Interviewer: The binder covers a patch of strands and loops on serine acetyltransferase from Gordonibacter pamelaeae. The target sequence is: MLRKYGLEIPAAATIGGGLYLGHAFNITVNPAAVIGRNCNLHKGVTIGQENRGKRKGAPRIGDRVWIGANSTVVGNVSIGTDVLIAPNSYVNCDVPSHSIVLGSPCKIIPRANATEGYINSRV

The starting design, an 83-residue minibinder, is: DYERILRILEKMQKQQRNQVKREPYDNNYEILIYLDALVAQAEEKELSIDLLERFLQVLKRYGKSKMLKKRIKITEKIIKELQ

In silico complex, binder last:
């Protein structure tokens, strides 16, 4: 159940089970986005579309993705499984599974079990 | 781009030390995730253990969060295993 307080998560978005909203405030998800199971979205996160160019479209996000506060994931990009996105990151590129992502512009650092200790509950 | 990561961590520690309007969830997680990234690079031998230890000493001096202290202890064990 979504709590309305600056949340824009449309019913049209495809979202797997176990979604967790940390401090659910100002979270926006594009209707065309795909989000896998057991993802965590934090305050101020935007999952948005790109209207033009090579990455026109909305993101496809795998399982066990932890997206830190005030981060943006935008465009027709693929985010793998077990990806830890630090707060204040701007992600406009594909991210392999098992990665830590940080910064704006973002850097991708391979890491097995990247979300261990950050995503605690699973369905 | 190791040196840039070091400068970022030092700036974040300054913010935490100054105790600017507690934003514990945002600031703590950013520091923890950067530490996890440095450990990953050290495990792949892309960051020297000596430099990782230098980062830890800076974090120990200024880090006050229970979560950060716990992660520092875990990192110390990892460093022993890497040596």
């Amino acid at each position: 159940m979504l709590r309305k307080y600056g949340l824009e998560i449309p019913a049209a978005a495809t979202i797997g089970g176990g979604l967790y909203l940390g401090h659910a405030f100002n979270i926006t998800v594009n209707p065309a986005a795909v989000i896998g199971r057991n993802c965590n979205l934090h305050k101020g996160v935007t999952i948005g579309q790109e209207n033009r160019g090579k990455r026109k479209g909305a993101p496809r996000i795998g399982d066990r993705v932890w997206i830190g506060a005030n981060s943006t994931v935008v465009g027709n990009v693929s985010i793998g499984t077990d990806v830890l996105i630090a707060p204040n990151s701007y992600v406009n590129c594909d991210v392999p599974s098992h990665s830590i992502v940080l910064g704006s512009p973002c850097k991708i650092i391979p890491r097995a079990n990247a979300t261990e200790g950050y995503i605690n509950s699973r369905v | 781009d190791y040196e840039r990561i070091l400068r970022i961590l030092e700036k974040m520690q300054k913010q935490q030390r100054n105790q600017v309007k507690r934003e514990p969830y945002d600031n703590n997680y950013e520091i923890l995730i950067y530490l996890d990234a440095l450990v990953a690079q050290a495990e792949e031998k892309e960051l020297s253990i000596d430099l990782l230890e230098r980062f830890l000493q800076v974090l120990k001096r200024y880090g006050k969060s229970k979560m950060l202290k716990k992660r520092i202890k875990i990192t110390e064990k990892i460093i022993k295993e890497l040596q």

How do they meet?

Designer: Every structure and binding verdict here comes from computation, not experiment. Mainly, the binder's second helix lies across the target's hydrophobic Trp66, Leu84, Ile100, Leu102 and Ile109, with Tyr118 and several charged residues nearby. Each step is compared with the incumbent, the best design so far.

Interviewer: Are p.Asp36Met and p.Ala37Ile together likely to harm binding?

Designer: Yes, they are likely harmful. In the starting design, binder Asp36 hydrogen-bonds to target Tyr118 and binder Ala37 rests against target Ile100. The variant has no reliable bound pose. Losing the hydrogen bond or crowding a small residue's space could each be responsible.

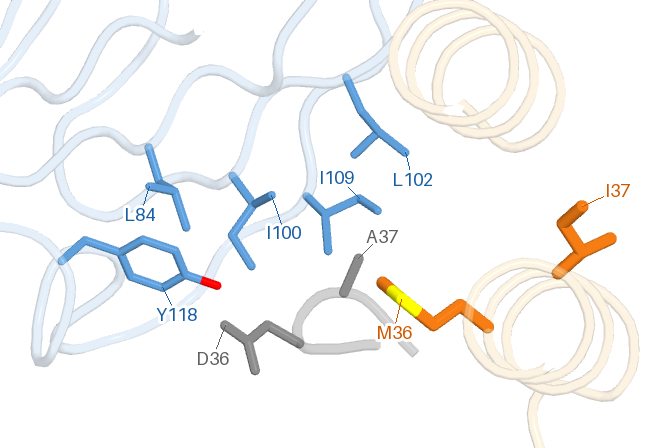
Changes p.Asp36Met and p.Ala37Ile on the earlier pose near target Ile100 and Tyr118, with old side chains gray, new ones orange and target residues blue. Each close-up shows one of several predicted models, with close polar atoms joined by dashes; the discussion ignores those that don't recur across predictions.

Interviewer: Is the binder predicted to bind better with p.Ile8Lys?

Designer: Yes, better, and this becomes the incumbent. Neither side chain at this first-helix position holds a steady target contact. Elsewhere, binder Glu30 gains a hydrogen bond to target Asn88, so the benefit seems indirect.

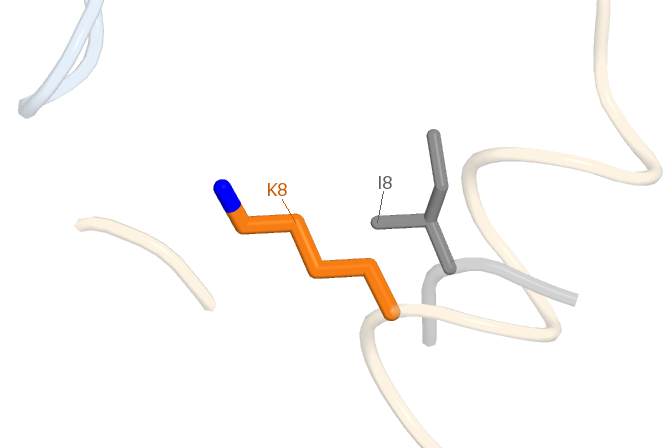
Change p.Ile8Lys, with no target residue close enough to draw.

Interviewer: Should a variant with p.Glu30Arg and p.Ala40Phe outperform the incumbent?

Designer: No, it is predicted to underperform badly. Binder Glu30 lies against target Pro87 while bonding to Asn88, and binder Ala40 sits against target Arg111. With a reversed charge at one site and a bulky ring at the other, no convincing complex emerges. Either could be the cause.

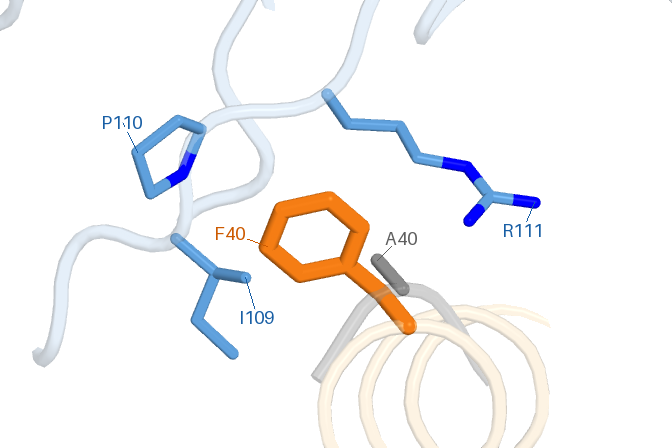
Change p.Ala40Phe beside target Ile109, Pro110 and Arg111.

Interviewer: Is p.Ile33Met likely to be detrimental?

Designer: Yes, likely very detrimental. Binder Ile33, in the second helix, nestles among target Trp66, Leu84, Ala86 and Tyr118, whereas methionine leaves the pose uncertain. Both are hydrophobic, so I infer that the site needs isoleucine's compact, branched shape.

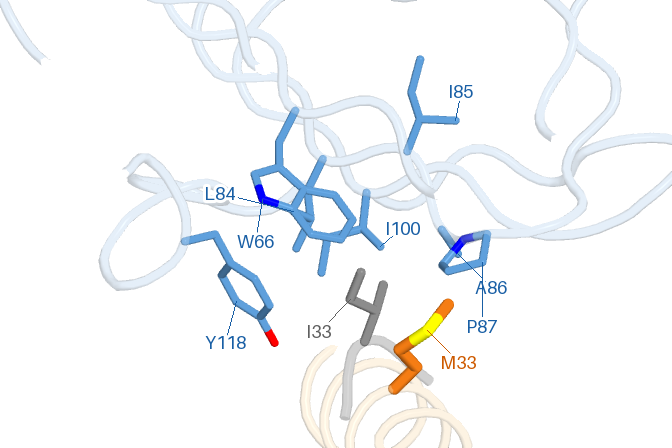
Change p.Ile33Met on the earlier pose, among target Trp66, Leu84, Ala86 and Tyr118.

Interviewer: Does predicted binding improve with p.Glu43Gln?

Designer: No, it is about the same, so the incumbent stays. Binder Glu43, late in the second helix, forms a salt bridge with target Arg111, and glutamine substitutes a hydrogen bond. A neutral polar partner apparently serves this arginine just as well.

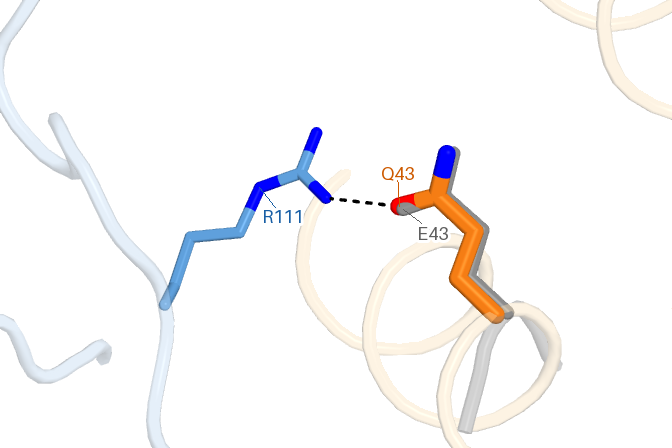
Change p.Glu43Gln beside target Arg111.

Interviewer: Would p.Asp1Ser with p.Gln41Arg be expected to beat the incumbent?

Designer: No, the pair is expected to underperform. Binder Asp1 only grazes target Lys107, while binder Gln41 leans on target Ile109. The variant cannot be placed with confidence. Removing an acid and adding a base may both be unwelcome near that lysine, but this step cannot separate them.

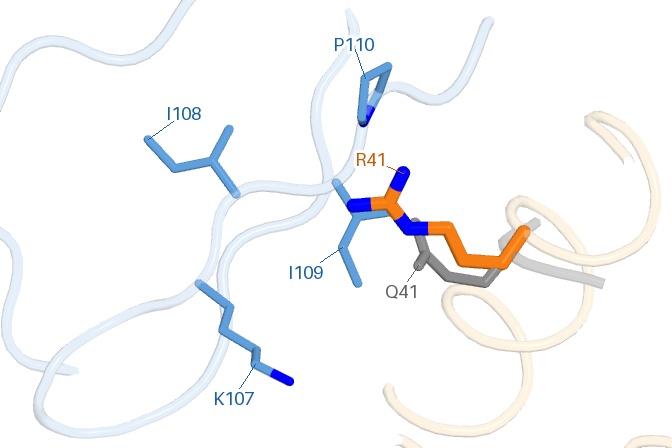
Change p.Gln41Arg near target Lys107 and Ile109.

Interviewer: Is p.Gln41Glu likely to hurt binding?

Designer: No, it is likely beneficial, and it is kept. Binder Glu41 preserves glutamine's packing against target Ile109 and adds a salt bridge to target Lys107. Adding negative charge with little alteration in shape plausibly outweighs the loss of binder Ala37's contact with target Ile100.

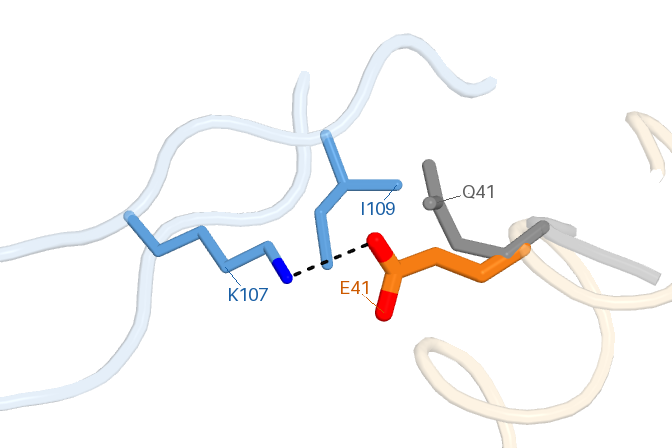
Change p.Gln41Glu beside target Lys107 and Ile109.

Interviewer: Do p.Glu10Lys and p.Lys45Gly give better predicted binding?

Designer: No, far worse. Binder Glu10, in the first helix, and Lys45, in the loop after the second, have no stable contact with the target, yet the variant lacks a dependable pose. The contacts do not explain this.

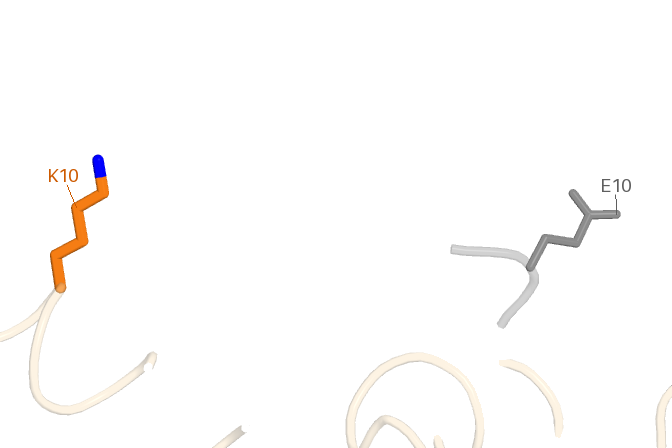
Change p.Glu10Lys on the earlier pose, with no target residue close enough to draw.

Interviewer: Should the p.Glu30Asn variant outperform the incumbent?

Designer: No, it is predicted to fall far behind. Binder Glu30's contacts with target Pro87 and Asn88 give way to an unresolved pose. Asparagine can hydrogen-bond too, but it is shorter, uncharged and less suited to a helix. Glutamate's reach, charge or helical preference may therefore matter.

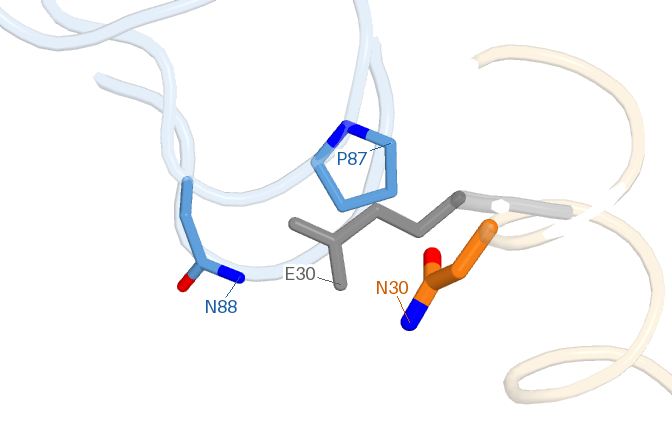
Change p.Glu30Asn beside target Pro87 and Asn88.

Interviewer: Are p.Ala42Val and p.Lys45Gly likely to be harmful together?

Designer: No, likely neutral, and they are not adopted. These binder positions, in the second helix and the following loop, make no lasting target contact before or after. Binder Ala37 regains target Ile100 while binder Glu30 loses its hydrogen bond to target Asn88, perhaps an even trade.

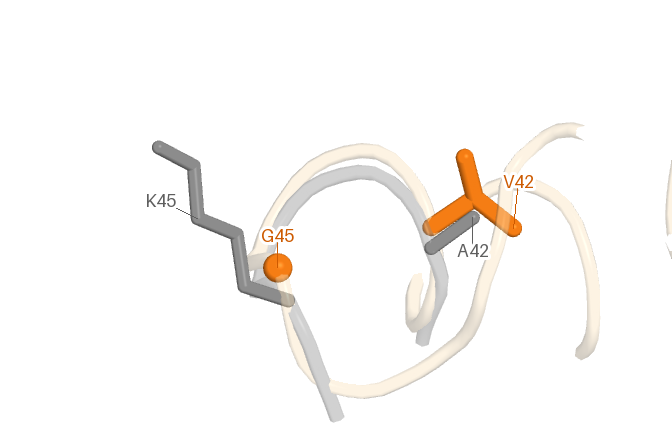
Changes p.Ala42Val and p.Lys45Gly, with no target residue close enough to draw.

Interviewer: Is the binder expected to bind better with p.Asn28Glu and p.Ala42Val?

Designer: Yes, better, and both enter the incumbent. Neither second-helix position engages the target steadily, with old or new side chains. However, binder Asp26 picks up a salt bridge to target Lys43, as in the starting design, and binder Ala37 gains target Ile100 and Leu102. The helix may sit more snugly, though neither change can be credited alone.

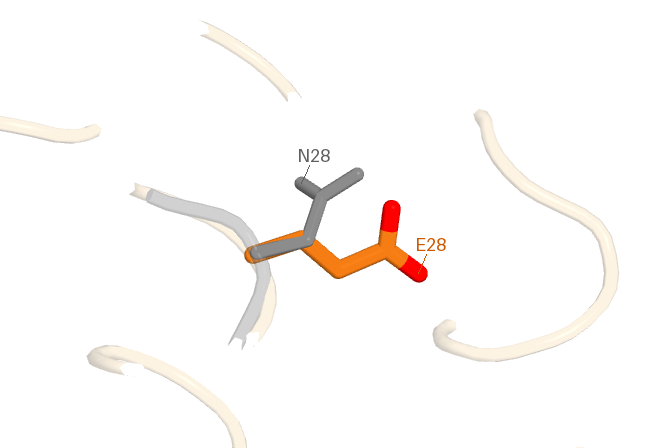
Change p.Asn28Glu, with no target residue close enough to draw.

Interviewer: Would p.Lys45Gly alone be expected to outperform this incumbent?

Designer: No, it underperforms in the prediction. The binder's loop position still makes no steady target contact, but binder Ala37 loses touch with target Leu102. Glycine might loosen the end of the helix, although the earlier neutral pairing suggests that any cost depends on context.

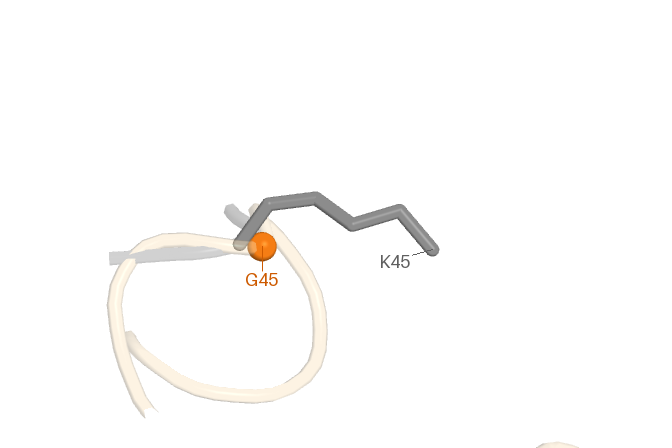
Change p.Lys45Gly, with no target residue close enough to draw.

Interviewer: Are p.Glu10Lys and p.Lys64Gly likely to damage binding?

Designer: No, they are likely highly beneficial, and both carry forward. Neither the first-helix position nor the loop position holds the target directly, before or after, but the interface shifts. Binder Leu32 now meets target Tyr118, and in the third helix, binder Asp50 forms a salt bridge with target Lys107 while binder Leu51 presses against that lysine. Binder Ala37 loses target Leu102, and binder Glu41 gives up its bridge to target Lys107.

Recruiting the third helix may explain the gain. I cannot assign it to either change, and p.Glu10Lys fares very differently in its earlier pairing.

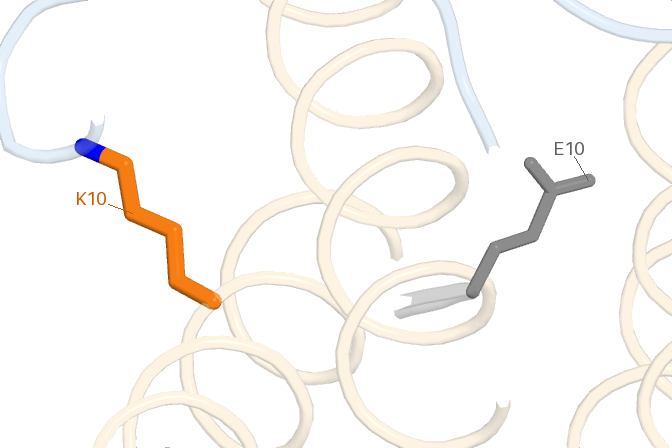
Change p.Glu10Lys, with the old binder laid onto the new pose and no target residue close enough to draw.

Interviewer: Does p.Glu41Leu make for better predicted binding?

Designer: No, about the same, so glutamate stays. Both side chains lie against target Ile109, and with leucine, binder Ala37 recovers target Leu102. Now that binder Asp50 pairs with target Lys107, the charge at binder position 41 seems dispensable.

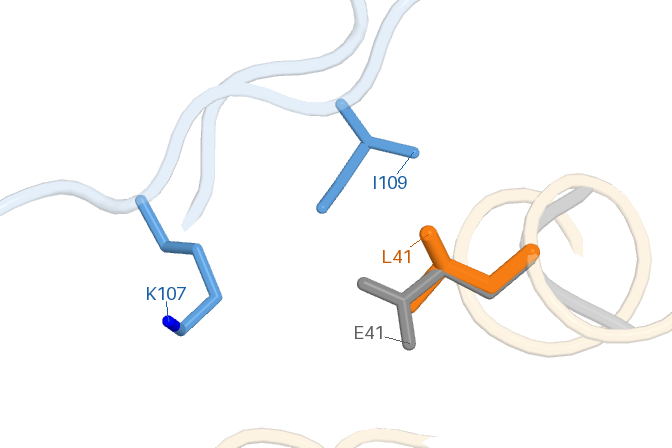
Change p.Glu41Leu near target Lys107 and Ile109.

Interviewer: Should p.Glu30Phe with p.Glu43Val outperform the incumbent?

Designer: No, the predicted result is much poorer, with no trustworthy pose. Binder Glu30 contacts target Pro87 and Asn88, and binder Glu43 pairs with target Arg111. The hydrophobic replacements can supply neither the hydrogen bond nor the salt bridge. Earlier results make me suspect position 30, but valine could contribute too.

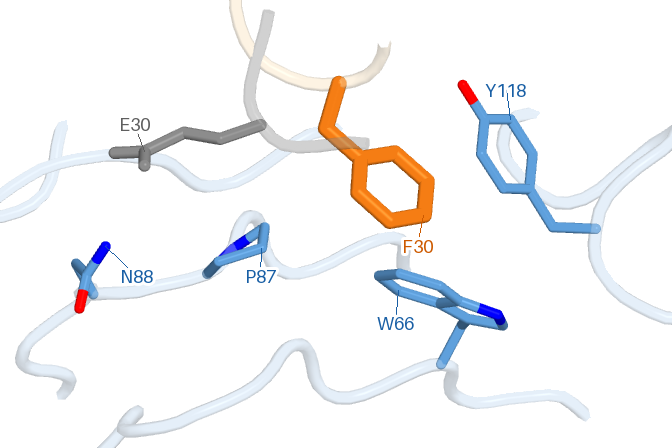
Change p.Glu30Phe on the earlier pose, near target Trp66, Pro87, Asn88 and Tyr118.

Interviewer: Is p.Gln57Glu likely to be harmful?

Designer: No, likely neutral, and it is not retained. This position in the binder's third helix has no persistent target contact as glutamine or glutamate, so the added charge presumably has no partner to exploit.

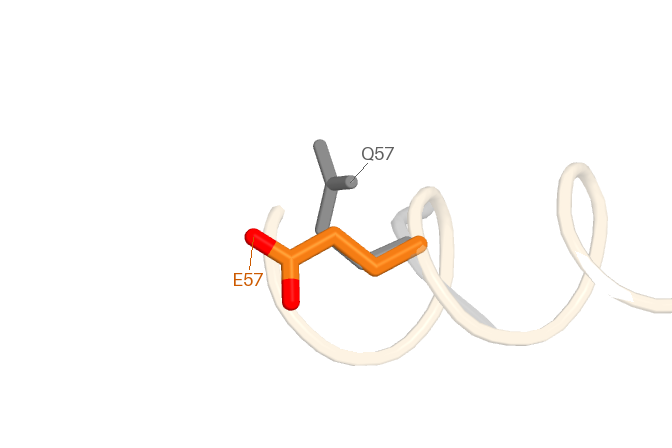
Change p.Gln57Glu, with no target residue close enough to draw.

Interviewer: Which design comes out best overall?

Designer: The one carrying p.Ile8Lys, p.Glu10Lys, p.Asn28Glu, p.Gln41Glu, p.Ala42Val and p.Lys64Gly. It has a confidently modelled interface and far better predicted binding than the start. Its sequence is: DYERILRKLKKMQKQQRNQVKREPYDNEYEILIYLDALVAEVEEKELSIDLLERFLQVLKRYGGSKMLKKRIKITEKIIKELQ

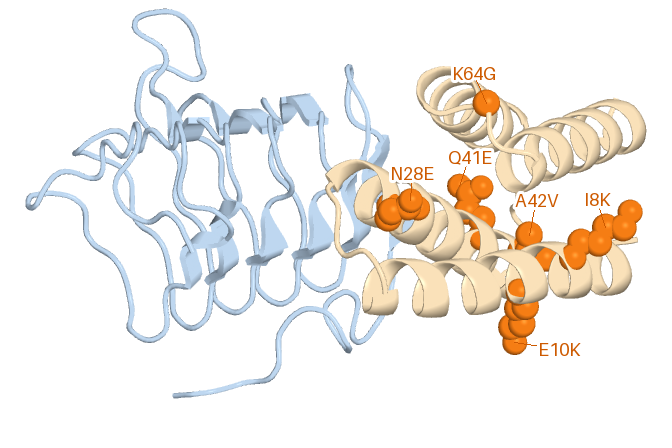
The whole final complex, with the target pale blue, the binder pale orange and side chains that differ from the start as orange spheres.

Interviewer: What does this target want from a binder?

Designer: The predictions favor a helix with a closely fitted hydrophobic face. Branched binder Ile33 sits among target Trp66, Leu84, Ala86 and Tyr118, supported by binder Tyr29 and Leu32, while binder Tyr34 covers target Leu102. Small binder residues, Ala37 and Ala40, lie against target Ile100, Ile109 and Arg111.

Around that face, they favor acidic binder side chains: Asp26 for target Lys43, Glu30 for target Asn88, Asp36 for target Tyr118 and Asp50 for target Lys107. Binder position 43 accepts glutamate or glutamine opposite target Arg111, and position 41 accepts glutamate or leucine against target Ile109 in the final arrangement. The binder's third helix extends the interface, with Leu51 on target Leu102 and Lys107, and Arg54 bonding to the backbone of target Leu102 and Pro105.

In the binder, the predictions argue against methionine at 33 and replacing Glu30. Less firmly, they discourage glycine at 45 and, on evidence from paired changes only, bulk at 37 or 40 and arginine at 41. Positions outside the interface also deserve attention, since most retained changes make no steady target contact themselves.